Binder variants against a small helical addiction module protein: what each substitution does at the interface

The difficulty with this site is that it is greasy and polar at once. The target offers a surface of prolines, isoleucine, leucine, methionine and a tryptophan, but glutamines, serines, charged residues and exposed backbone are threaded through it. A binder has to fill the oily parts without stranding the polar ones. The target is an addiction module protein from Gammaproteobacteria, possibly one domain of it, and the binder is an 84-residue minibinder.

Target sequence: MKTLENYPIVELKLIYHLLSAQVPLHPELIESELLRDIQSCLLHQAMIEGIEVSTHEAWTEWLIRK
Starting binder: SGEEEEAIRKAREFARRKFRDSAPAAKVVVDAIMNGTFKYDELSDDEKEAFNLFKLVRFYFISKYGLSPDVVLEIFAEVVEELN

In silico complex, binder last:
Amino acid sequence: MKTLENYPIVELKLIYHLLSAQVPLHPELIESELLRDIQSCLLHQAMIEGIEVSTHEAWTEWLIRK
Amino acid sequence: SGEEEEAIRKAREFARRKFRDSAPAAKVVVDAIMNGTFKYDELSDDEKEAFNLFKLVRFYFISKYGLSPDVVLEIFAEVVEELN
């Protein structure tokens, strides 16, 4: 069984970015366990890289970085 | 403006619904962010979940209603205090 941690971070960033962009049109995505699990994986990686994940600006800038 | 006040009212109602069952955890998160002491790794599992929810709800109100991140944080601080 493959878990989210086994996928490349660049792939998780892209999927998260595309899904989060749909949140204004589909606010039920806020309740998505999958979207939240993807976010959790990305949060862990962002912290390893020294990103201040609590700030919207730092988080969104990191998210679009390749 | 009248549009911004309506957006704030909607954000308060939405935050109330989303954090009702996680208000103690959400308060820890919001307080830490506002005090500049936030560390994700020091959060409990419930507090991590509240932070995850906070990020998506914040993004929703920034994207949908054009609220600034600071305004959204202040709304959340008021709501989590009210719920506790």
């Amino acid at each position: 069984m493959k878990t989210l941690e086994n996928y490349p971070i660049v792939e998780l960033k892209l999927i998260y970015h595309l899904l989060s962009a749909q949140v204004p049109l589909h606010p039920e995505l806020i309740e998505s366990e999958l979207l939240r699990d993807i976010q959790s994986c990305l949060l862990h990686q962002a912290m390893i890289e020294g990103i201040e994940v609590s700030t919207h600006e730092a988080w969104t800038e990191w998210l679009i970085r390749k | 403006s009248g549009e911004e006040e309506e957006a704030i009212r909607k954000a308060r109602e939405f935050a109330r619904r989303k954090f009702r069952d996680s208000a103690p955890a959400a308060k820890v998160v919001v307080d830490a962010i506002m005090n500049g002491t936030f560390k994700y790794d020091e959060l409990s599992d419930d507090e991590k979940e509240a932070f995850n929810l906070f990020k998506l709800v914040r993004f929703y109100f920034i994207s949908k209603y054009g609220l600034s991140p600071d305004v959204v944080l202040e709304i959340f601080a008021e709501v989590v205090e009210e719920l506790n």

Most of the binder's contacts come from helix 3. In the starting design, binder L56 sits against the target's Y16, I30, L35 and Q39, while binder Y60 covers V23, P24, P27 and I30. Helix 1 adds a salt bridge from binder K18 to target E31, and the loop around binder Y40 reaches target L43 and M47. Everything here, structures and outcomes alike, is computed from modelled complexes; nothing has been measured. Each variant is compared with the running best at that point.

The first variant is F59->H, in helix 3. It is predicted to bind much better and becomes the running best. F59 rests on target S20; H59 keeps that contact, adds V23 and hydrogen-bonds to the backbone of S20. A plausible reason is that histidine is polar enough to use the exposed backbone while still offering a flat ring.

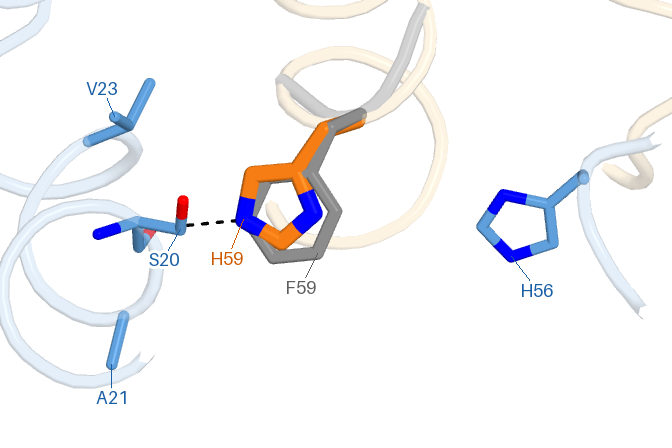
Close-up of F59->H near target S20, A21, V23 and H56, with the old side chain gray, the new one orange and the target's residues blue. Dashes in these pictures mark polar contacts in a single prediction; the text counts only contacts that most of the models share.

Next is Y40->K, in the loop before helix 3. Predicted affinity decreases sharply, so Y40 stays. The lysine still lies against target L43 and M47, just as the tyrosine does, so the contact pattern doesn't explain the drop. Trading an aromatic ring for a positive charge beside oily side chains may be part of it.

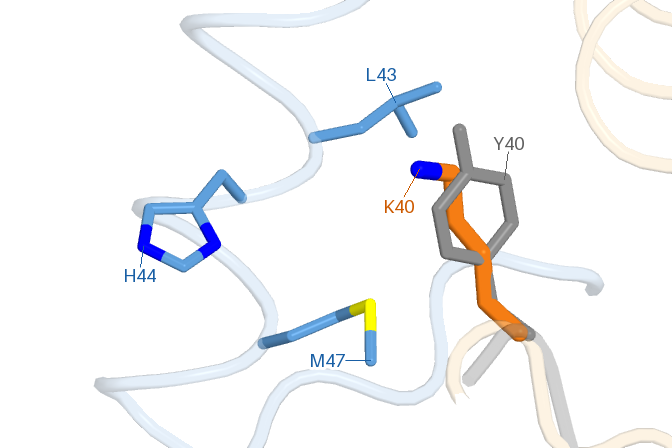
Close-up of Y40->K near target L43, H44 and M47.

K18->Y changes helix 1, at the edge of the site. This variant is predicted to bind worse, and K18 is kept. The lysine's salt bridge with target E31 gives way to a tyrosine that hydrogen-bonds to E31 and also touches I30. The new contacts look respectable, but tyrosine has no positive charge to set against the glutamate, which may be the cost.

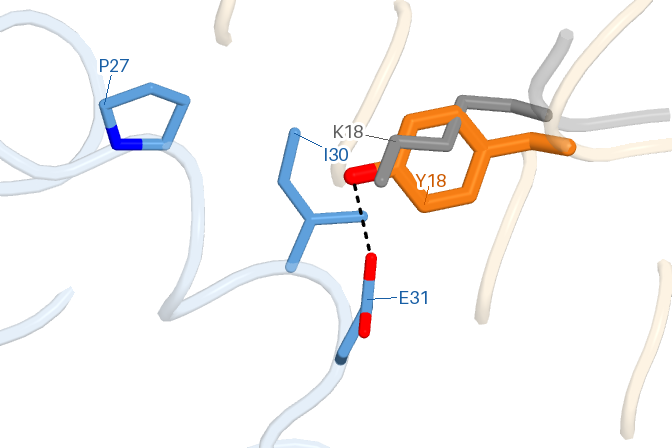
Close-up of K18->Y near target P27, I30 and E31.

The next variant joins R58->S + H59->T + K64->F, all in helix 3. It is predicted to bind much worse, and none of the three is carried forward. S58 loses the arginine's hydrogen bond to the backbone of target S54 and most of its contact with H56. T59 gives up S20 and V23 for a hydrogen bond to W59, and F64 leaves P24 for H17, S20 and A21. Losing the larger polar side chains at 58 and 59 may hurt, but the substitutions can't be separated.

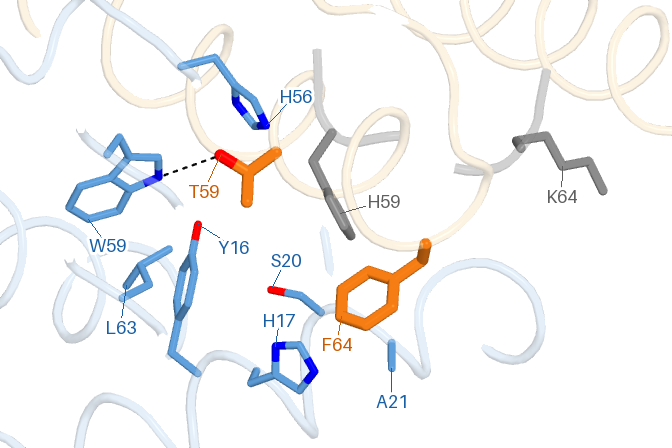
Close-up of H59->T and K64->F, with target residues including S20, A21, H56 and W59.

K18->A + N52->T + S63->A spans helices 1 and 3. Predicted affinity is about the same, so the running best stands. A18 has no lasting contact and the salt bridge to target E31 is gone. T52 keeps its backbone hydrogen bond to Q39 and gains a hydrogen bond to R36, while position 63 only grazes P24 either way. Perhaps T52 offsets the lost charge pair, but this combination can't show it.

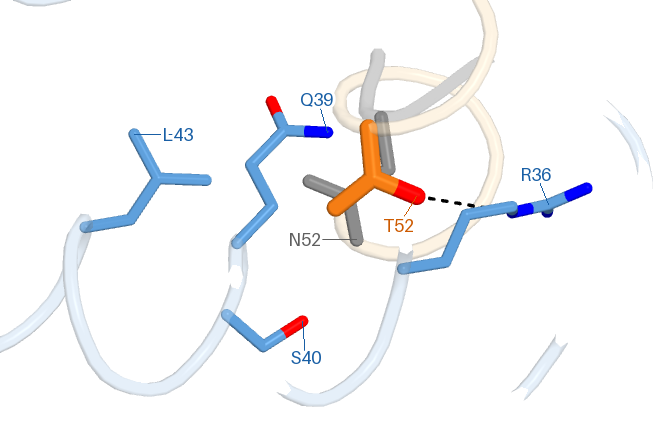
Close-up of N52->T near target R36, Q39, S40 and L43.

L56->F enlarges a side chain in the middle of helix 3. The variant is predicted to bind much worse, and L56 remains. On paper F56 holds every target residue that L56 does (Y16, I30, L35 and Q39) and adds R36. More contact is evidently not enough; the likeliest reading is that the bulkier ring is a poor fit in a space leucine already fills.

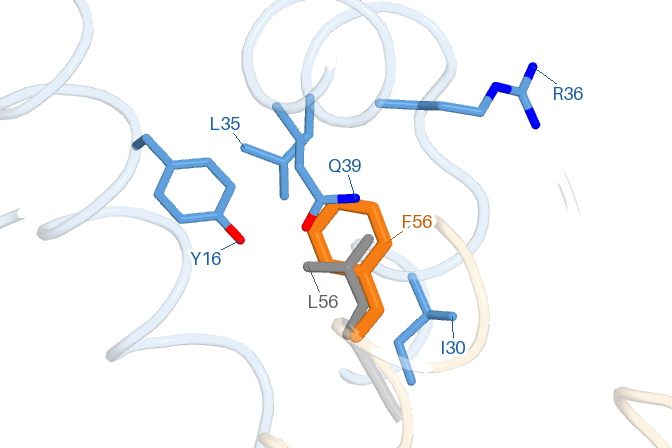
Close-up of L56->F near target Y16, I30, L35, R36 and Q39.

With R58->H, also in helix 3, predicted affinity increases, and H58 joins H59 in the running best. The contacts don't readily explain this. The arginine's hydrogen bond to the backbone of target S54 disappears, and H58 keeps only the contact with H56. Elsewhere, binder K64 gains a hydrogen bond to the backbone of P24, while L56 loses Y16.

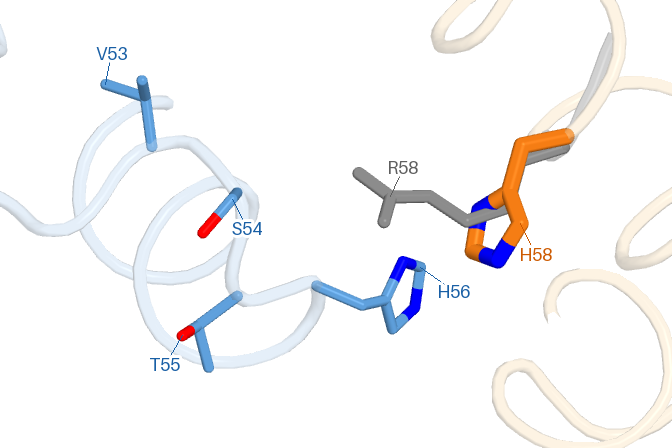
Close-up of R58->H near target V53, S54, T55 and H56.

H58->Y tests another ring at the same position. It is predicted to bind much worse, so H58 stays. Y58 still lies against target H56, and the only other listed change is that binder V57 comes away from I30. One inference fits what has been seen here: arginine and histidine can both carry positive charge, whereas serine and tyrosine normally don't.

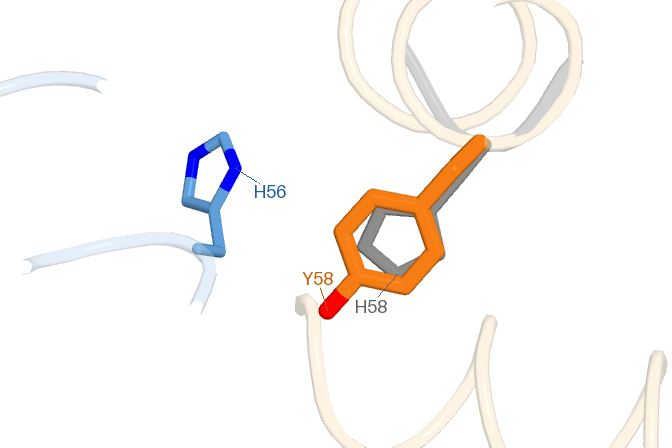
Close-up of H58->Y near target H56.

L53->H sits one turn before V57 on helix 3. Predicted affinity barely moves, and L53 is retained. Leucine lies along target R36; histidine does too and adds a hydrogen bond to it. The loop also picks up hydrogen bonds, Y40 to S40 and D41 to H44, but K64 loses its bond to the backbone of P24. These gains and losses may roughly cancel.

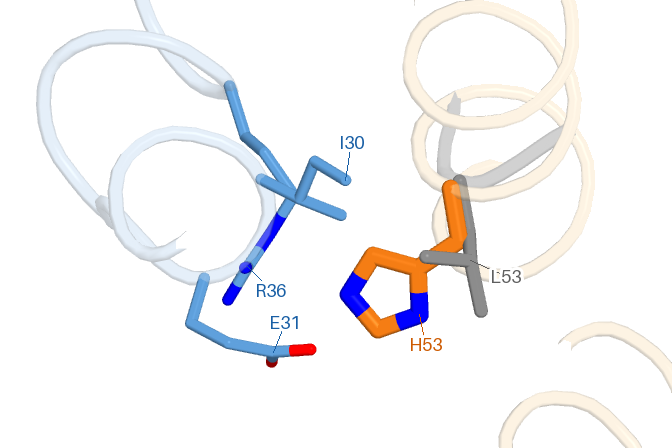
Close-up of L53->H near target I30, E31 and R36.

K55->N shortens a helix 3 side chain and removes its charge. The variant is predicted to bind about as well as the running best, which keeps K55. The lysine contacts target L43 and W59 and hydrogen-bonds to the backbone of V53; the asparagine turns to Q39 instead, touching it and hydrogen-bonding to it. A polar partner for a polar residue may make up for what is lost.

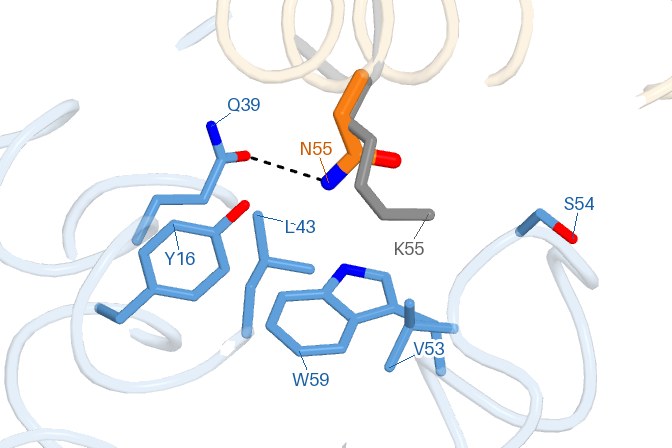
Close-up of K55->N, with target residues including Q39, L43, V53 and W59.

Y60->R replaces the ring that covers the target's proline-rich patch. Predicted affinity falls steeply, and Y60 stays. R60 still reaches V23 and P27 but loses P24 and I30. A new salt bridge between binder E49 and target R36 doesn't rescue it. The likely reason is that an aromatic ring suits prolines and isoleucine better than a charged chain does.

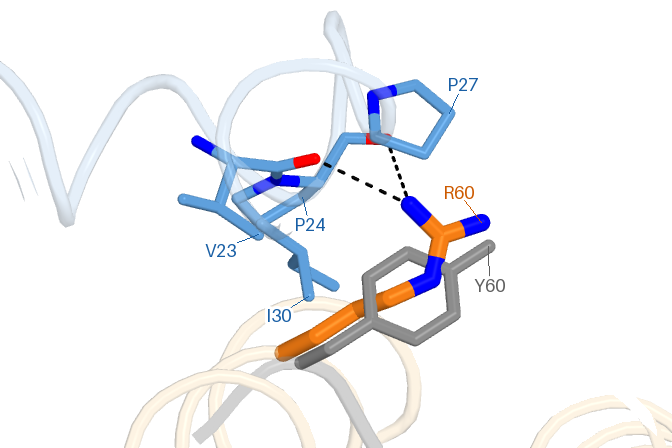
Close-up of Y60->R near target V23, P24, P27 and I30.

I33->N + F38->K + H59->S spreads over helix 2, a loop and helix 3. Together they are predicted to bind much worse, and all three are dropped. N33 still touches target S54, but K38 loses its hold there, and S59 has no steady contact where H59 engages S20 and V23. Serine may simply be too small at 59, though the blame can't be divided among the three.

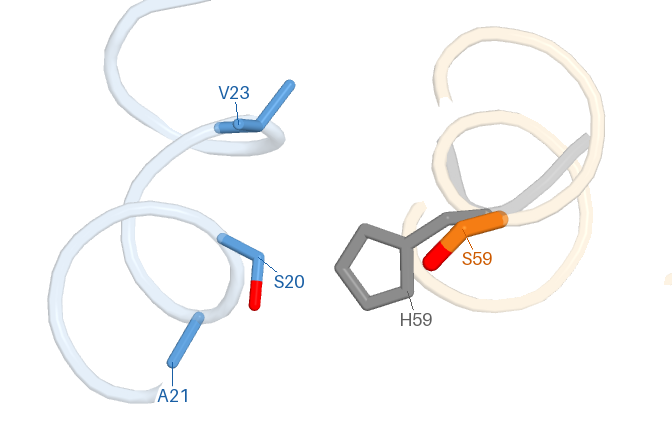
Close-up of H59->S near target S20, A21 and V23.

L53->M + K55->E + Y60->N changes three positions on helix 3. This variant is also predicted to bind much worse, leaving the running best unchanged. M53 moves from target R36 to I30. E55 hydrogen-bonds to Y16, Q39 and W59, and N60 hydrogen-bonds to the backbone of S20 and A21 but loses P27 and I30. Losing the ring at 60 is a plausible contributor, as with Y60->R, but the combination doesn't prove it.

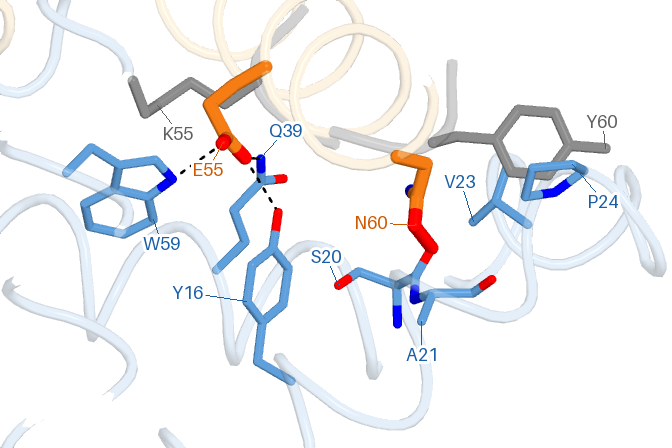
Close-up of Y60->N and K55->E, with the old binder laid onto the new pose and target residues including Y16, V23, P24, Q39 and W59.

S22->K + K55->V + H58->R combines a loop change with two in helix 3, and returns position 58 to its starting residue. Predicted affinity increases, and all three are carried forward. K22 ends up near target R36, a like charge and so no obvious asset. V55 rests on Q39 and W59, while R58 regains its hydrogen bond to the backbone of S54 and keeps H56. Valine's oily side chain may suit W59, but the gain can't be assigned to any one substitution.

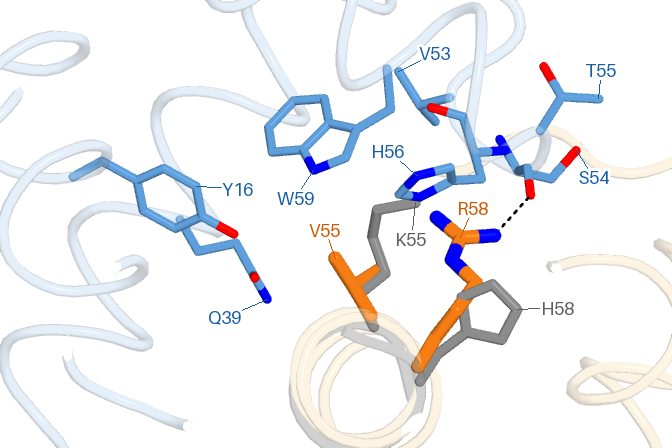
Close-up of K55->V and H58->R, with target residues including Q39, S54, H56 and W59.

H59->F puts the original phenylalanine back into this new background. It is predicted to bind about equally well, and H59 is kept. F59 loses the hydrogen bond to the backbone of target S20 and the contact with V23, but spreads over Y16, S20, H56, W59 and T60. Broader aromatic contact may compensate here, so histidine's advantage seems to depend on the surrounding residues.

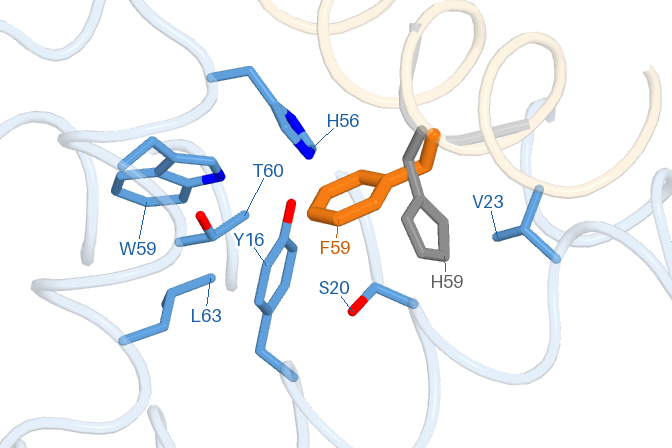
Close-up of H59->F, with target residues including Y16, S20, V23, H56 and W59.

Y40->E revisits the loop. Predicted affinity is essentially unchanged, and Y40 remains. E40 gives up the hydrogen bond to target S40 and the contacts with L43 and H44, settling on M47 instead, while binder N52 gains a hydrogen bond to the backbone of R36. Since Y40->K fares so differently, charge alone isn't the problem; its sign may matter, though the background has changed too.

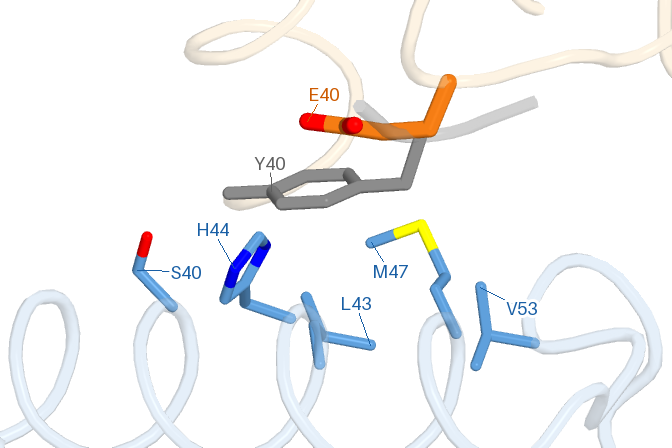
Close-up of Y40->E, with target residues including S40, L43, H44 and M47.

V55->A trims the helix 3 valine. The variant is predicted to bind worse, so V55 stays. A55 only grazes target Q39 and loses W59. Alanine is probably too small to be useful here, and unlike asparagine it has no polar group to offer Q39.

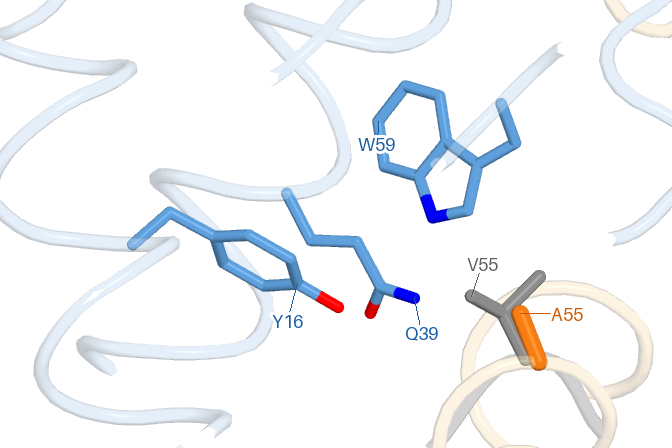
Close-up of V55->A near target Y16, Q39 and W59.

The overall best is therefore the design carrying S22->K + K55->V + F59->H relative to the start, with arginine at 58. It is predicted to bind much better than the starting design, and its modelled interface is confident.

Best design: SGEEEEAIRKAREFARRKFRDKAPAAKVVVDAIMNGTFKYDELSDDEKEAFNLFVLVRHYFISKYGLSPDVVLEIFAEVVEELN

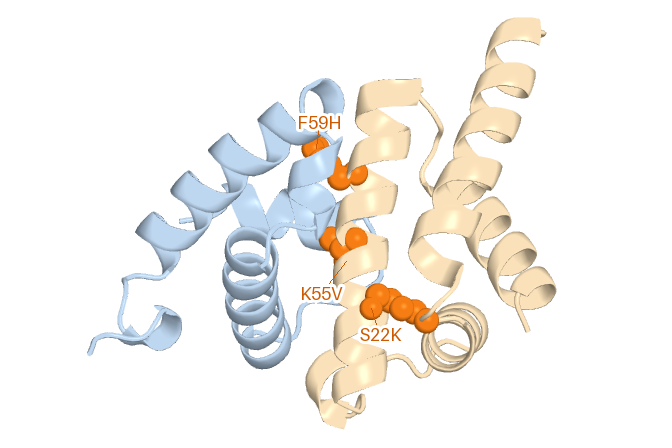
The whole final complex, with the target in pale blue, the binder in pale orange and the side chains that differ from the start as orange spheres.

What this target wants, as far as the predictions favor anything, is a well-fitted helix 3. Position 60 needs an aromatic ring over target V23, P24, P27 and I30; arginine does badly, and asparagine appears only in a failing combination. Position 56 favors leucine, not a bulkier ring. Position 59 favors histidine or phenylalanine, depending on background, while serine and threonine appear only in combinations that do badly. Position 58 favors arginine or histidine beside H56, and tyrosine is best avoided. Position 55 accepts lysine, asparagine or valine, but alanine looks too small. Position 53 tolerates leucine or histidine near R36.

Outside helix 3, tyrosine or glutamate suits position 40, but lysine doesn't. Lysine at 18, paired with E31, is favored over tyrosine, though alanine holds level alongside other changes. The value of K22 remains unresolved, because it is never tested alone. The broader lesson is to match size and polarity to each spot, and not to assume that more contacts mean tighter predicted binding.